Fitting a nanobody to a SUKH-4 immunity protein

The surface this nanobody covers on a SUKH-4 immunity protein from Actinomycetes is a patchwork of strands, loops and a little helix. It is rich in aspartate and glutamate, with nonpolar side chains scattered among them. All structures and outcomes here are model predictions, not experimental measurements.

Target sequence: MSDWEQFLDRVPWFGGTAVAGEAKPWTRGPVPGLPALSALLGSATVTPVSEDGEAYELLTWGPPEDRRGWLCHPPRQEGTEEFHPIHRAFLAVCGGITEWFGEPGSWWRNLDEVLTADIANMQLSEVLDAGLEVPVQADEYYVVAVEANGNLTLAHHRSGRLLLFAQDHAFTGATPLPDCPPLLTIDEIPDLATWIETCAPAHQP

Starting nanobody: QVQLQESGGGLVQPGGSLRLSCAASGSTSSIKWTGWYRQPPGKQREWVATIHRDGRLQYADSVKGRFAISRDNAKNTVYLQMNDLKPEDTAVYYCNALARGKLSWGQGTQVTVSS

Modelled complex:
């Protein structure tokens, strides 16, 4: 089975009208500052996909009979000037993840959108309830991931500092900020680069 | 673009039931999930339940077994059936939806559980 056929078997709600093109090996080179991601993607195959005039790419890796990967938007440069440099480096090779091919590991489990340019136009200041004060500069954090339960993963535009905004703030491995339980740090994952590198590790076949 | 409108809120006694509706219009075929949230008086907004495009359902622990989320695709409407209501369920209830990387919110409907 092609990678696209294996994807549709595992993600049957996608692709009723989608058309896959020819799969080709990865040629986009390493991503500066993201060596673990670069190693993963260096083993990838890219399948272009079109659905109702929208372009996607299925990035796949792993054993031929048990592929996994990401359904992504194509690489993107437009409208990314305000994003942290590591996010822009990611977008130069992958326009963000909108569907999973196989279960992602670590803190990317349960994420519905990851690093897409469209979600990154949302900032913490825009999602806070009116009058809620937080111990950070809310207009300096923007969204890098969205969960179906309303949780958001946020990054600082300049430093890349990583925060969770979560109503269910009782997470193993995450710590609420002082006097602000809905905002949490992730233990051992202080910034966006580390988050990408730990959540997209090289798979061991 | 997706627009959302909640309805069905009201005043109910403890132990009572209500059904909330979230009607979607616009580009509804692109909705990936629809969720319900609530904001109790003087408290932060909290997640309640989500229904995914593929039919998966998720609930906050505080409402499991009492609330049920469902969808009528022909009407582009998501429902929240709330049973065994308690005073702590008093809140403004909002629905939201994720479609093509954008979150859309309704304007909210008041639920008051009081004797």
């Amino acid at each position: 089975m092609s990678d696209w056929e294996q994807f549709l078997d595992r993600v049957p709600w996608f692709g009723g009208t989608a058309v896959a093109g020819e799969a080709k090996p990865w040629t986009r080179g390493p991503v500066p500052g993201l060596p673990a991601l670069s190693a993963l993607l260096g083993s990838a195959t890219v399948t272009p996909v079109s659905e109702d005039g929208e372009a996607y790419e299925l990035l796949t890796w792993g054993p031929p009979e048990d592929r996994r990967g990401w359904l992504c938007h194509p690489p993107r440069q437009e409208g990314t000037e305000e994003f942290h440099p590591i996010h822009r480096a990611f977008l130069a090779v992958c326009g963000g993840i909108t569907e999973w091919f196989g279960e992602p590991g670590s803190w990317w489990r349960n994420l519905d959108e990851v690093l897409t340019a469209d979600i990154a136009n949302m900032q913490l200041s825009e999602v806070l309830d009116a009058g809620l004060e937080v111990p950070v500069q809310a207009d300096e954090y923007y969204v890098v991931a969205v969960e179906a339960n309303g949780n958001l993963t946020l990054a600082h535009h300049r430093s890349g500092r990583l925060l969770l905004f979560a109503q269910d703030h009782a997470f193993t491995g995450a710590t609420p900020l002082p006097d602000c339980p809905p905002l949490l740090t992730i233990d051992e994952i202080p910034d966006l680069a580390t988050w990408i590198e730990t959540c997209a590790p090289a798979h061991q076949p | 673009q997706v627009q959302l409108q909640e309805s069905g809120g009201g005043l109910v006694q403890p132990g009572g039931s209500l059904r909330l509706s979230c009607a979607a219009s616009g580009s509804t075929s692109s909705i990936k999930w629809t969720g319900w949230y609530r904001q109790p008086p003087g408290k932060q907004r909290e997640w309640v339940a989500t229904i995914h495009r593929d039919g998966r359902l998720q609930y906050a622990d505080s409402v499991k077994g009492r609330f049920a989320i469902s969808r009528d695709n022909a009407k582009n409407t998501v429902y929240l059936q709330m049973n065994d209501l308690k005073p702590e369920d008093t809140a403004v209830y909002y629905c939201n939806a994720l479609a093509r990387g954008k979150l859309s919110w309704g304007q909210g409907t008041q639920v008051t559980v009081s004797s």

Nanobody residues are numbered sequentially, without an antibody numbering scheme. Every mutation is in the binder, and each variant is built on the best design so far and compared with it. The starting design has no reliable docking pose.

With Trp33Phe in CDR1, the binder is predicted to hold the target more tightly. A pose now emerges, with Phe33 against the target's Asp112 and Ala148. The smaller ring may fit where tryptophan is too bulky, and the mutation is kept.

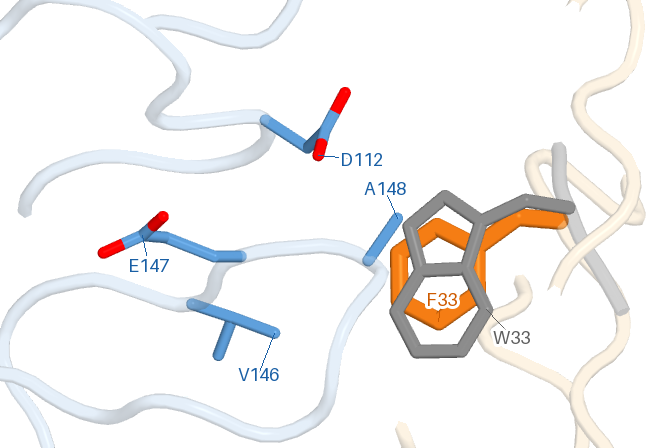
Trp33Phe near the target's Asp112, Val146, Glu147 and Ala148, with the old side chain gray, the new one orange and target residues blue. Dashes in these pictures mark polar contacts in a single prediction; some don't hold up in repeat predictions, and the text doesn't count them.

For Phe33Met, predicted binding is lower. The ring's packing on the target's Asp112 and Ala148 gives way to an uncertain pose. Methionine is also nonpolar, but its flexible chain probably cannot replace a flat, rigid surface. Phe33 stays.

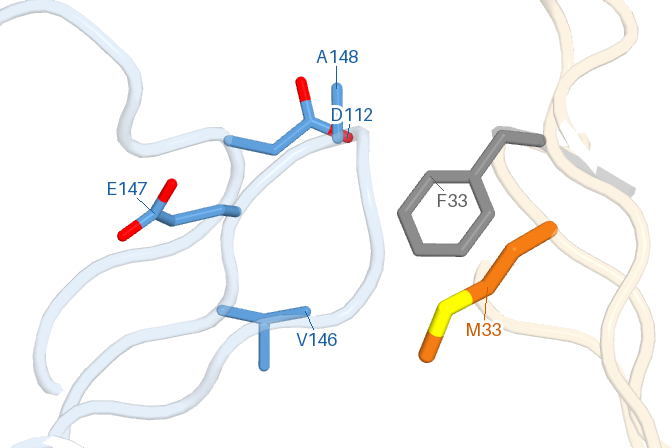
Phe33Met beside the target's Asp112, Val146, Glu147 and Ala148.

Arg56Lys, in CDR2, leaves predicted affinity about level. Arginine only grazes the target's Asp112, and lysine makes no lasting contact, so there seems to be little to lose. Arg56 is retained.

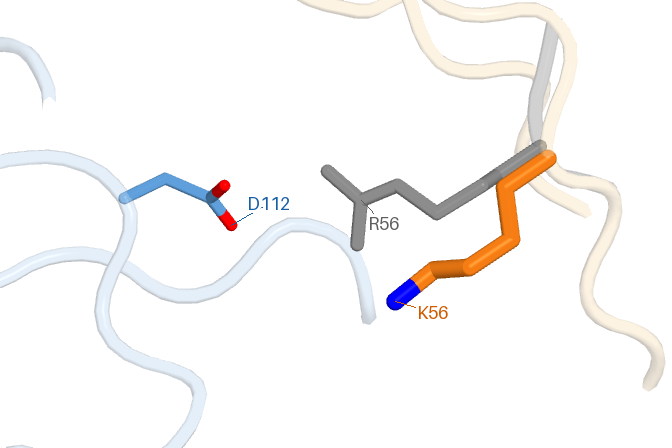
Arg56Lys and the target's Asp112.

All told, the His52Leu variant is expected to bind more strongly. Both side chains rest on the target's Ala148, but leucine is plausibly a better partner for alanine's methyl group than polar histidine. The backbone of binder Gly101 also gains a hydrogen bond to target Glu113. Leu52 carries forward.

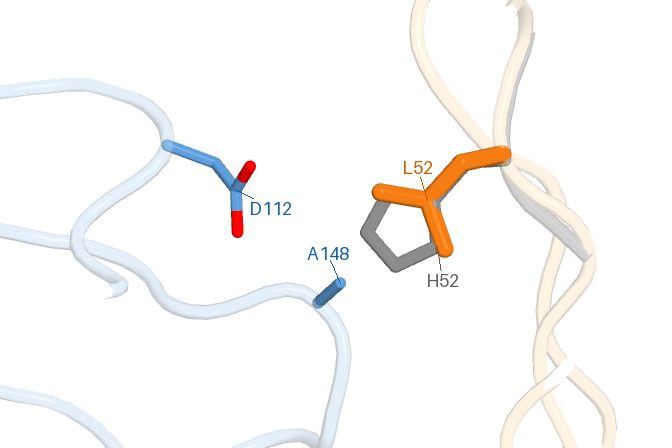
His52Leu near the target's Asp112 and Ala148.

Predicted binding for the CDR3 pair Leu98Gln+Arg100Gln is far weaker than for the best design so far. Leu98 lies against target Glu113 and Arg100 forms a salt bridge with target Glu54, whereas the variant has no dependable pose. Losing positive charge beside an acidic surface could hurt, as could losing the leucine. Neither mutation is kept.

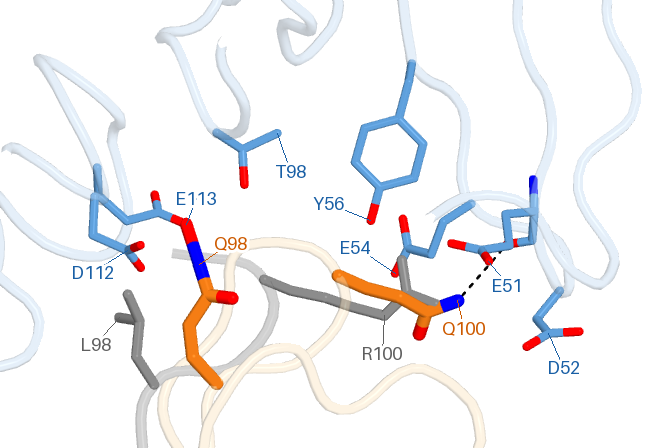
Leu98Gln+Arg100Gln, with target residues including Glu54, Asp112 and Glu113.

Incorporating Phe33Tyr+Leu52Thr is predicted to reduce affinity sharply. Tyr33 keeps the ring's packing on target Asp112, Glu147 and Ala148 and adds a hydrogen bond to the Glu147 backbone, but the shorter Thr52 hardly reaches Ala148. Lost nonpolar contact may outweigh the new bond, though either mutation could be responsible. Both are dropped.

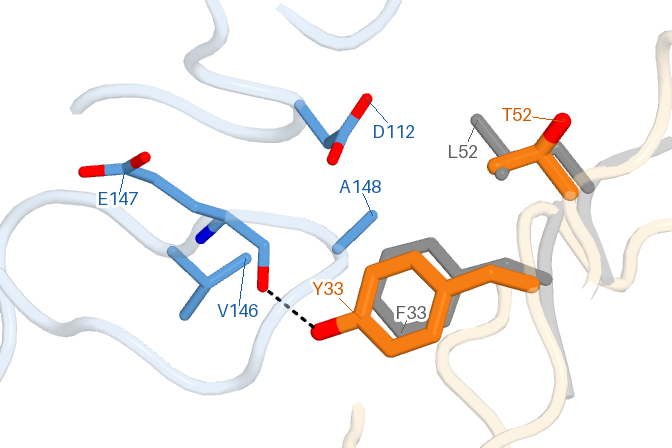
Phe33Tyr+Leu52Thr by the target's Asp112, Val146, Glu147 and Ala148.

With Gly101Pro in CDR3, the binder is modelled as binding more loosely. Glycine's backbone hydrogen bonds to target Glu113 and to the backbone of Ile119, while proline instead leans on His73 and Asp118. Binder Arg100 also loses its salt bridge to target Glu54. Proline lacks a backbone NH and restricts the loop's shape, which may explain these losses. Gly101 stays.

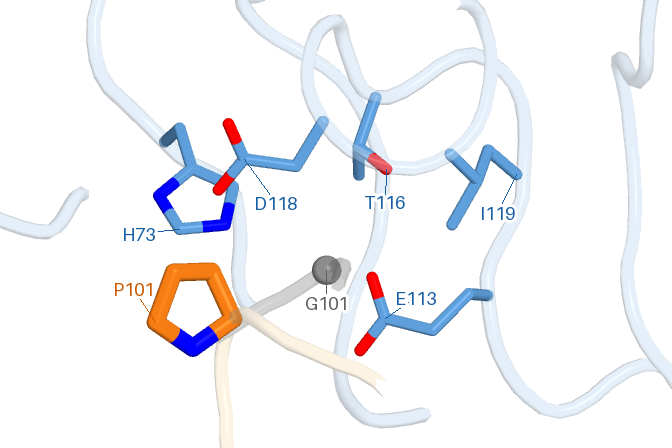
Gly101Pro among the target's His73, Glu113, Asp118 and Ile119.

For Ser30Arg+Leu103Tyr, predicted binding is higher. Ser30 in CDR1 has no steady partner, but Arg30 forms salt bridges with target Glu51 and Asp52 and hydrogen bonds to Tyr56 and the Glu51 backbone. In CDR3, Tyr103 keeps leucine's contact with target Met122 but not with Val146, and binder Gly101 loses its bond to target Glu113. A long, positive side chain reaching an acidic cluster is the likelier explanation, although neither mutation is tested alone. Both carry forward.

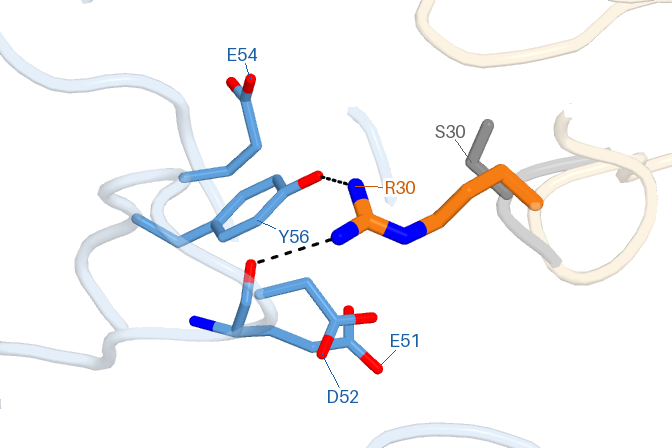
Ser30Arg with the target's Glu51, Asp52, Glu54 and Tyr56.

Arg53Tyr+Gly101Leu sends predicted affinity steeply down. Beforehand, Arg53 in CDR2 rests on target Trp13 and Gly101 bonds to the backbone of target Ile119. Afterwards, the binder cannot be placed with confidence. The pair removes a positive charge and adds bulk to CDR3, so this variant alone cannot separate the effects. It is discarded.

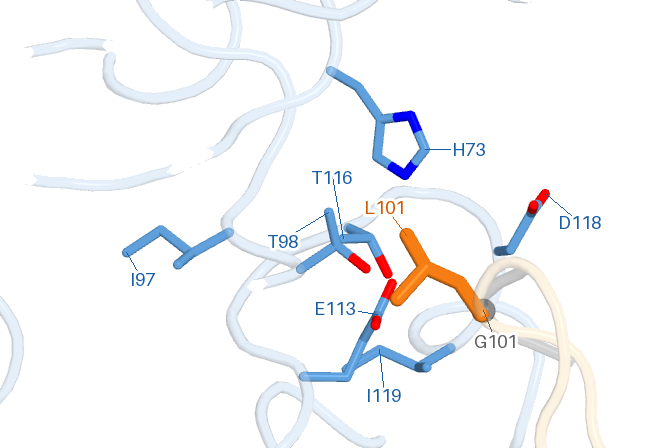
Gly101Leu, with the variant laid onto the earlier design's pose, near the target's Glu113, Asp118 and Ile119.

All told, the Thr50Leu+Arg100His variant is expected to bind far more weakly. Thr50 in CDR2 touches target Ala148 and hydrogen bonds to its backbone, while Arg100 pairs with target Glu54. The variant has no clear pose. Leucine lacks threonine's hydroxyl, and histidine is shorter than arginine and mostly neutral, so either could be costly. Both original residues stay.

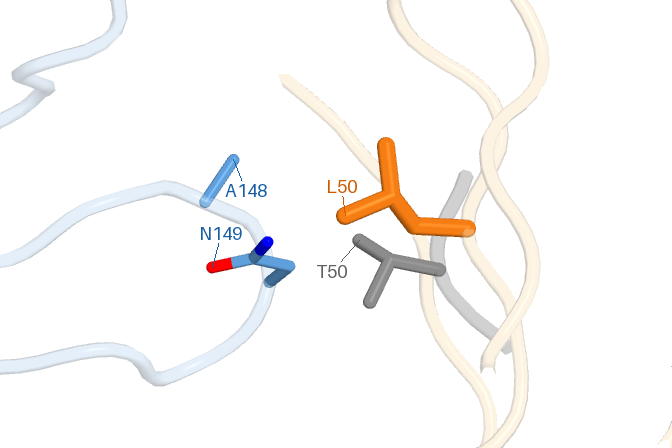
Thr50Leu beside the target's Ala148 and Asn149.

Binding for the Lys32Ile variant is computed to be much weaker than for the best design so far. Lys32 in CDR1 forms a salt bridge with target Glu113 and hydrogen bonds to the backbones of Thr98 and Asp112. Isoleucine, with no charged amino group to offer, merely brushes Glu113. This single mutation suggests that Lys32 is an anchor, and the lysine stays.

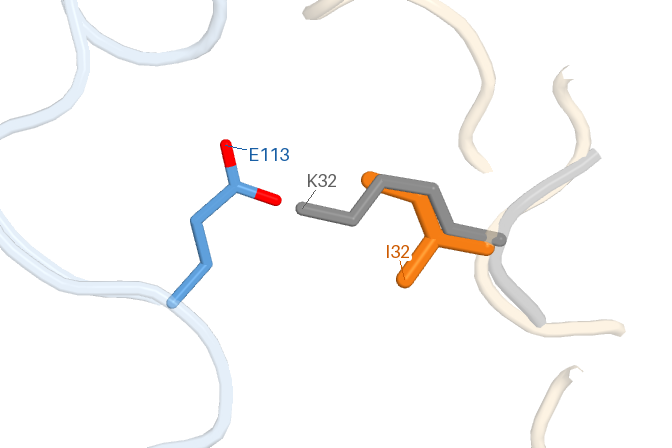
Lys32Ile near the target's Glu113, with the old binder laid onto the new pose.

Incorporating Leu98Arg is predicted to cut affinity severely. Leucine by now only skims target Glu113 and Val146, whereas arginine forms salt bridges with Asp112 and Glu113. However, the pose shifts, and binder Lys32 trades its bridge to target Glu113 and its bond to the Asp112 backbone for bridges to Glu99 and Asp112. New charge pairs seem not to make up for replacing the nonpolar leucine, which is retained.

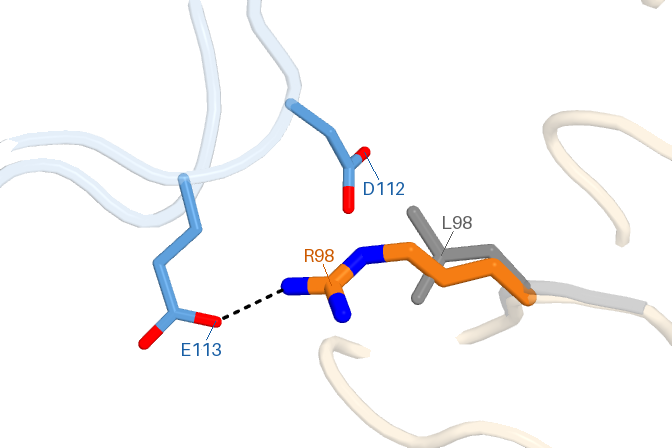
Leu98Arg near the target's Asp112 and Glu113, with the old binder laid onto the new pose.

With Gly101Leu on its own, the binder is predicted to hold the target far more loosely. Glycine's backbone bond to target Ile119 gives way to an unsettled pose, so this mutation could account for the earlier result with Arg53Tyr. Together with proline, it suggests that the loop needs glycine's small size or backbone freedom. Gly101 remains.

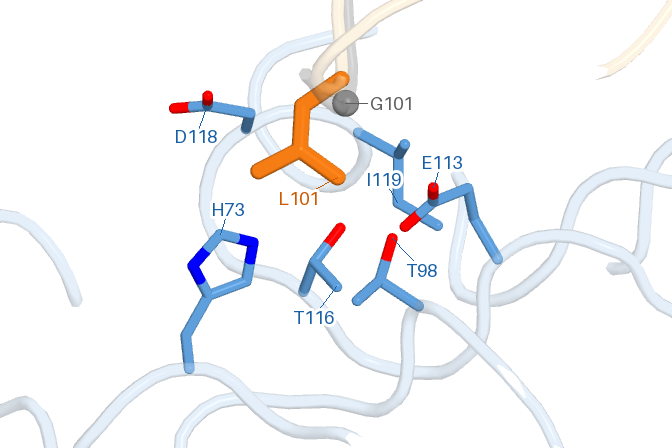
Gly101Leu among the target's His73, Glu113, Asp118 and Ile119.

For Leu98Asn, predicted binding is much lower. Asparagine grazes target Asp112 and Glu113, about as lightly as leucine touches Glu113 and Val146. Binder Arg100 takes over from Arg30 at target Glu51 and Tyr56. These contacts do not explain so large a drop. Every replacement tried for Leu98 is polar, so perhaps the leucine supports the binder's own loop structure. It stays.

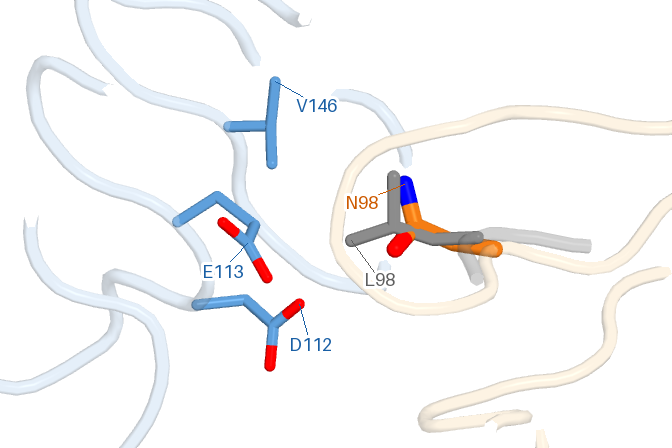
Leu98Asn near the target's Asp112, Glu113 and Val146.

Asp54Val+Gln58Glu, both in CDR2, moves predicted affinity up. Val54 lies against target Trp13 as aspartate does, while Glu58 still skims target Ala148 but no longer Asn149. Binder Arg30 swaps its bond to target Tyr56 for a salt bridge with target Glu54, and binder Phe33 leaves target Asp112. Valine plausibly suits a tryptophan on an acidic surface better than aspartate, but the credit cannot be divided. Both mutations are kept.

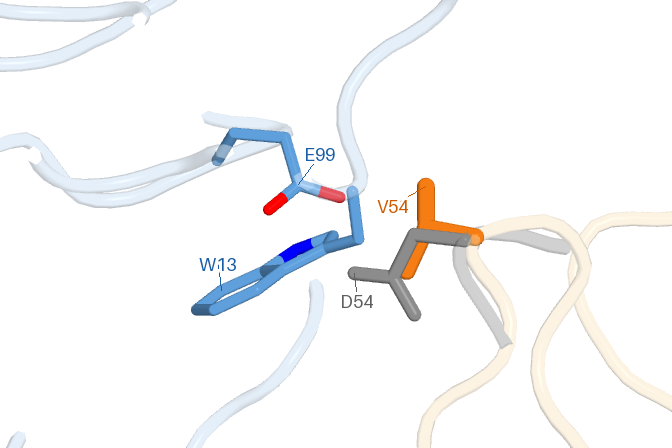
Asp54Val near the target's Trp13 and Glu99, with the old binder laid onto the new pose.

That last variant is the best overall, carrying Ser30Arg+Trp33Phe+His52Leu+Asp54Val+Gln58Glu+Leu103Tyr. It has a confidently modelled interface and is predicted to bind far better than the start.

Final nanobody: QVQLQESGGGLVQPGGSLRLSCAASGSTSRIKFTGWYRQPPGKQREWVATILRVGRLEYADSVKGRFAISRDNAKNTVYLQMNDLKPEDTAVYYCNALARGKYSWGQGTQVTVSS

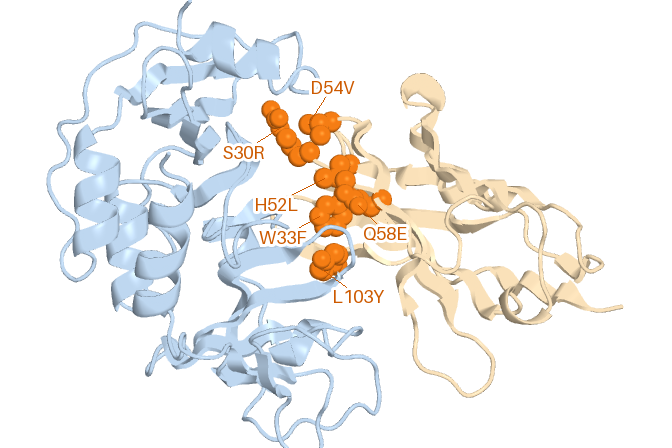
The final complex, with the target pale blue, the binder pale orange and side chains that differ from the start as orange spheres.

The predictions favor long, positive side chains facing this target's acids. In the final model, binder Lys32 pairs with target Glu113, Arg30 with Glu51 and Glu54, Arg53 with Glu51, Arg56 with Asp112, and Arg100 with Glu54. The evidence is most direct for Lys32, while position 56 tolerates lysine when tested.

Around the target's Val146 to Ala148, they favor phenylalanine at binder position 33 and leucine at 52, with Thr50 bonding to the target backbone. Binder Val54 on target Trp13 and binder Tyr103 on target Met122 add packing, though neither is tested alone. What they disfavor in the binder is tryptophan or methionine at 33, losing the lysine at 32, proline or leucine in place of Gly101, and a polar residue in place of Leu98, even one that makes new salt bridges.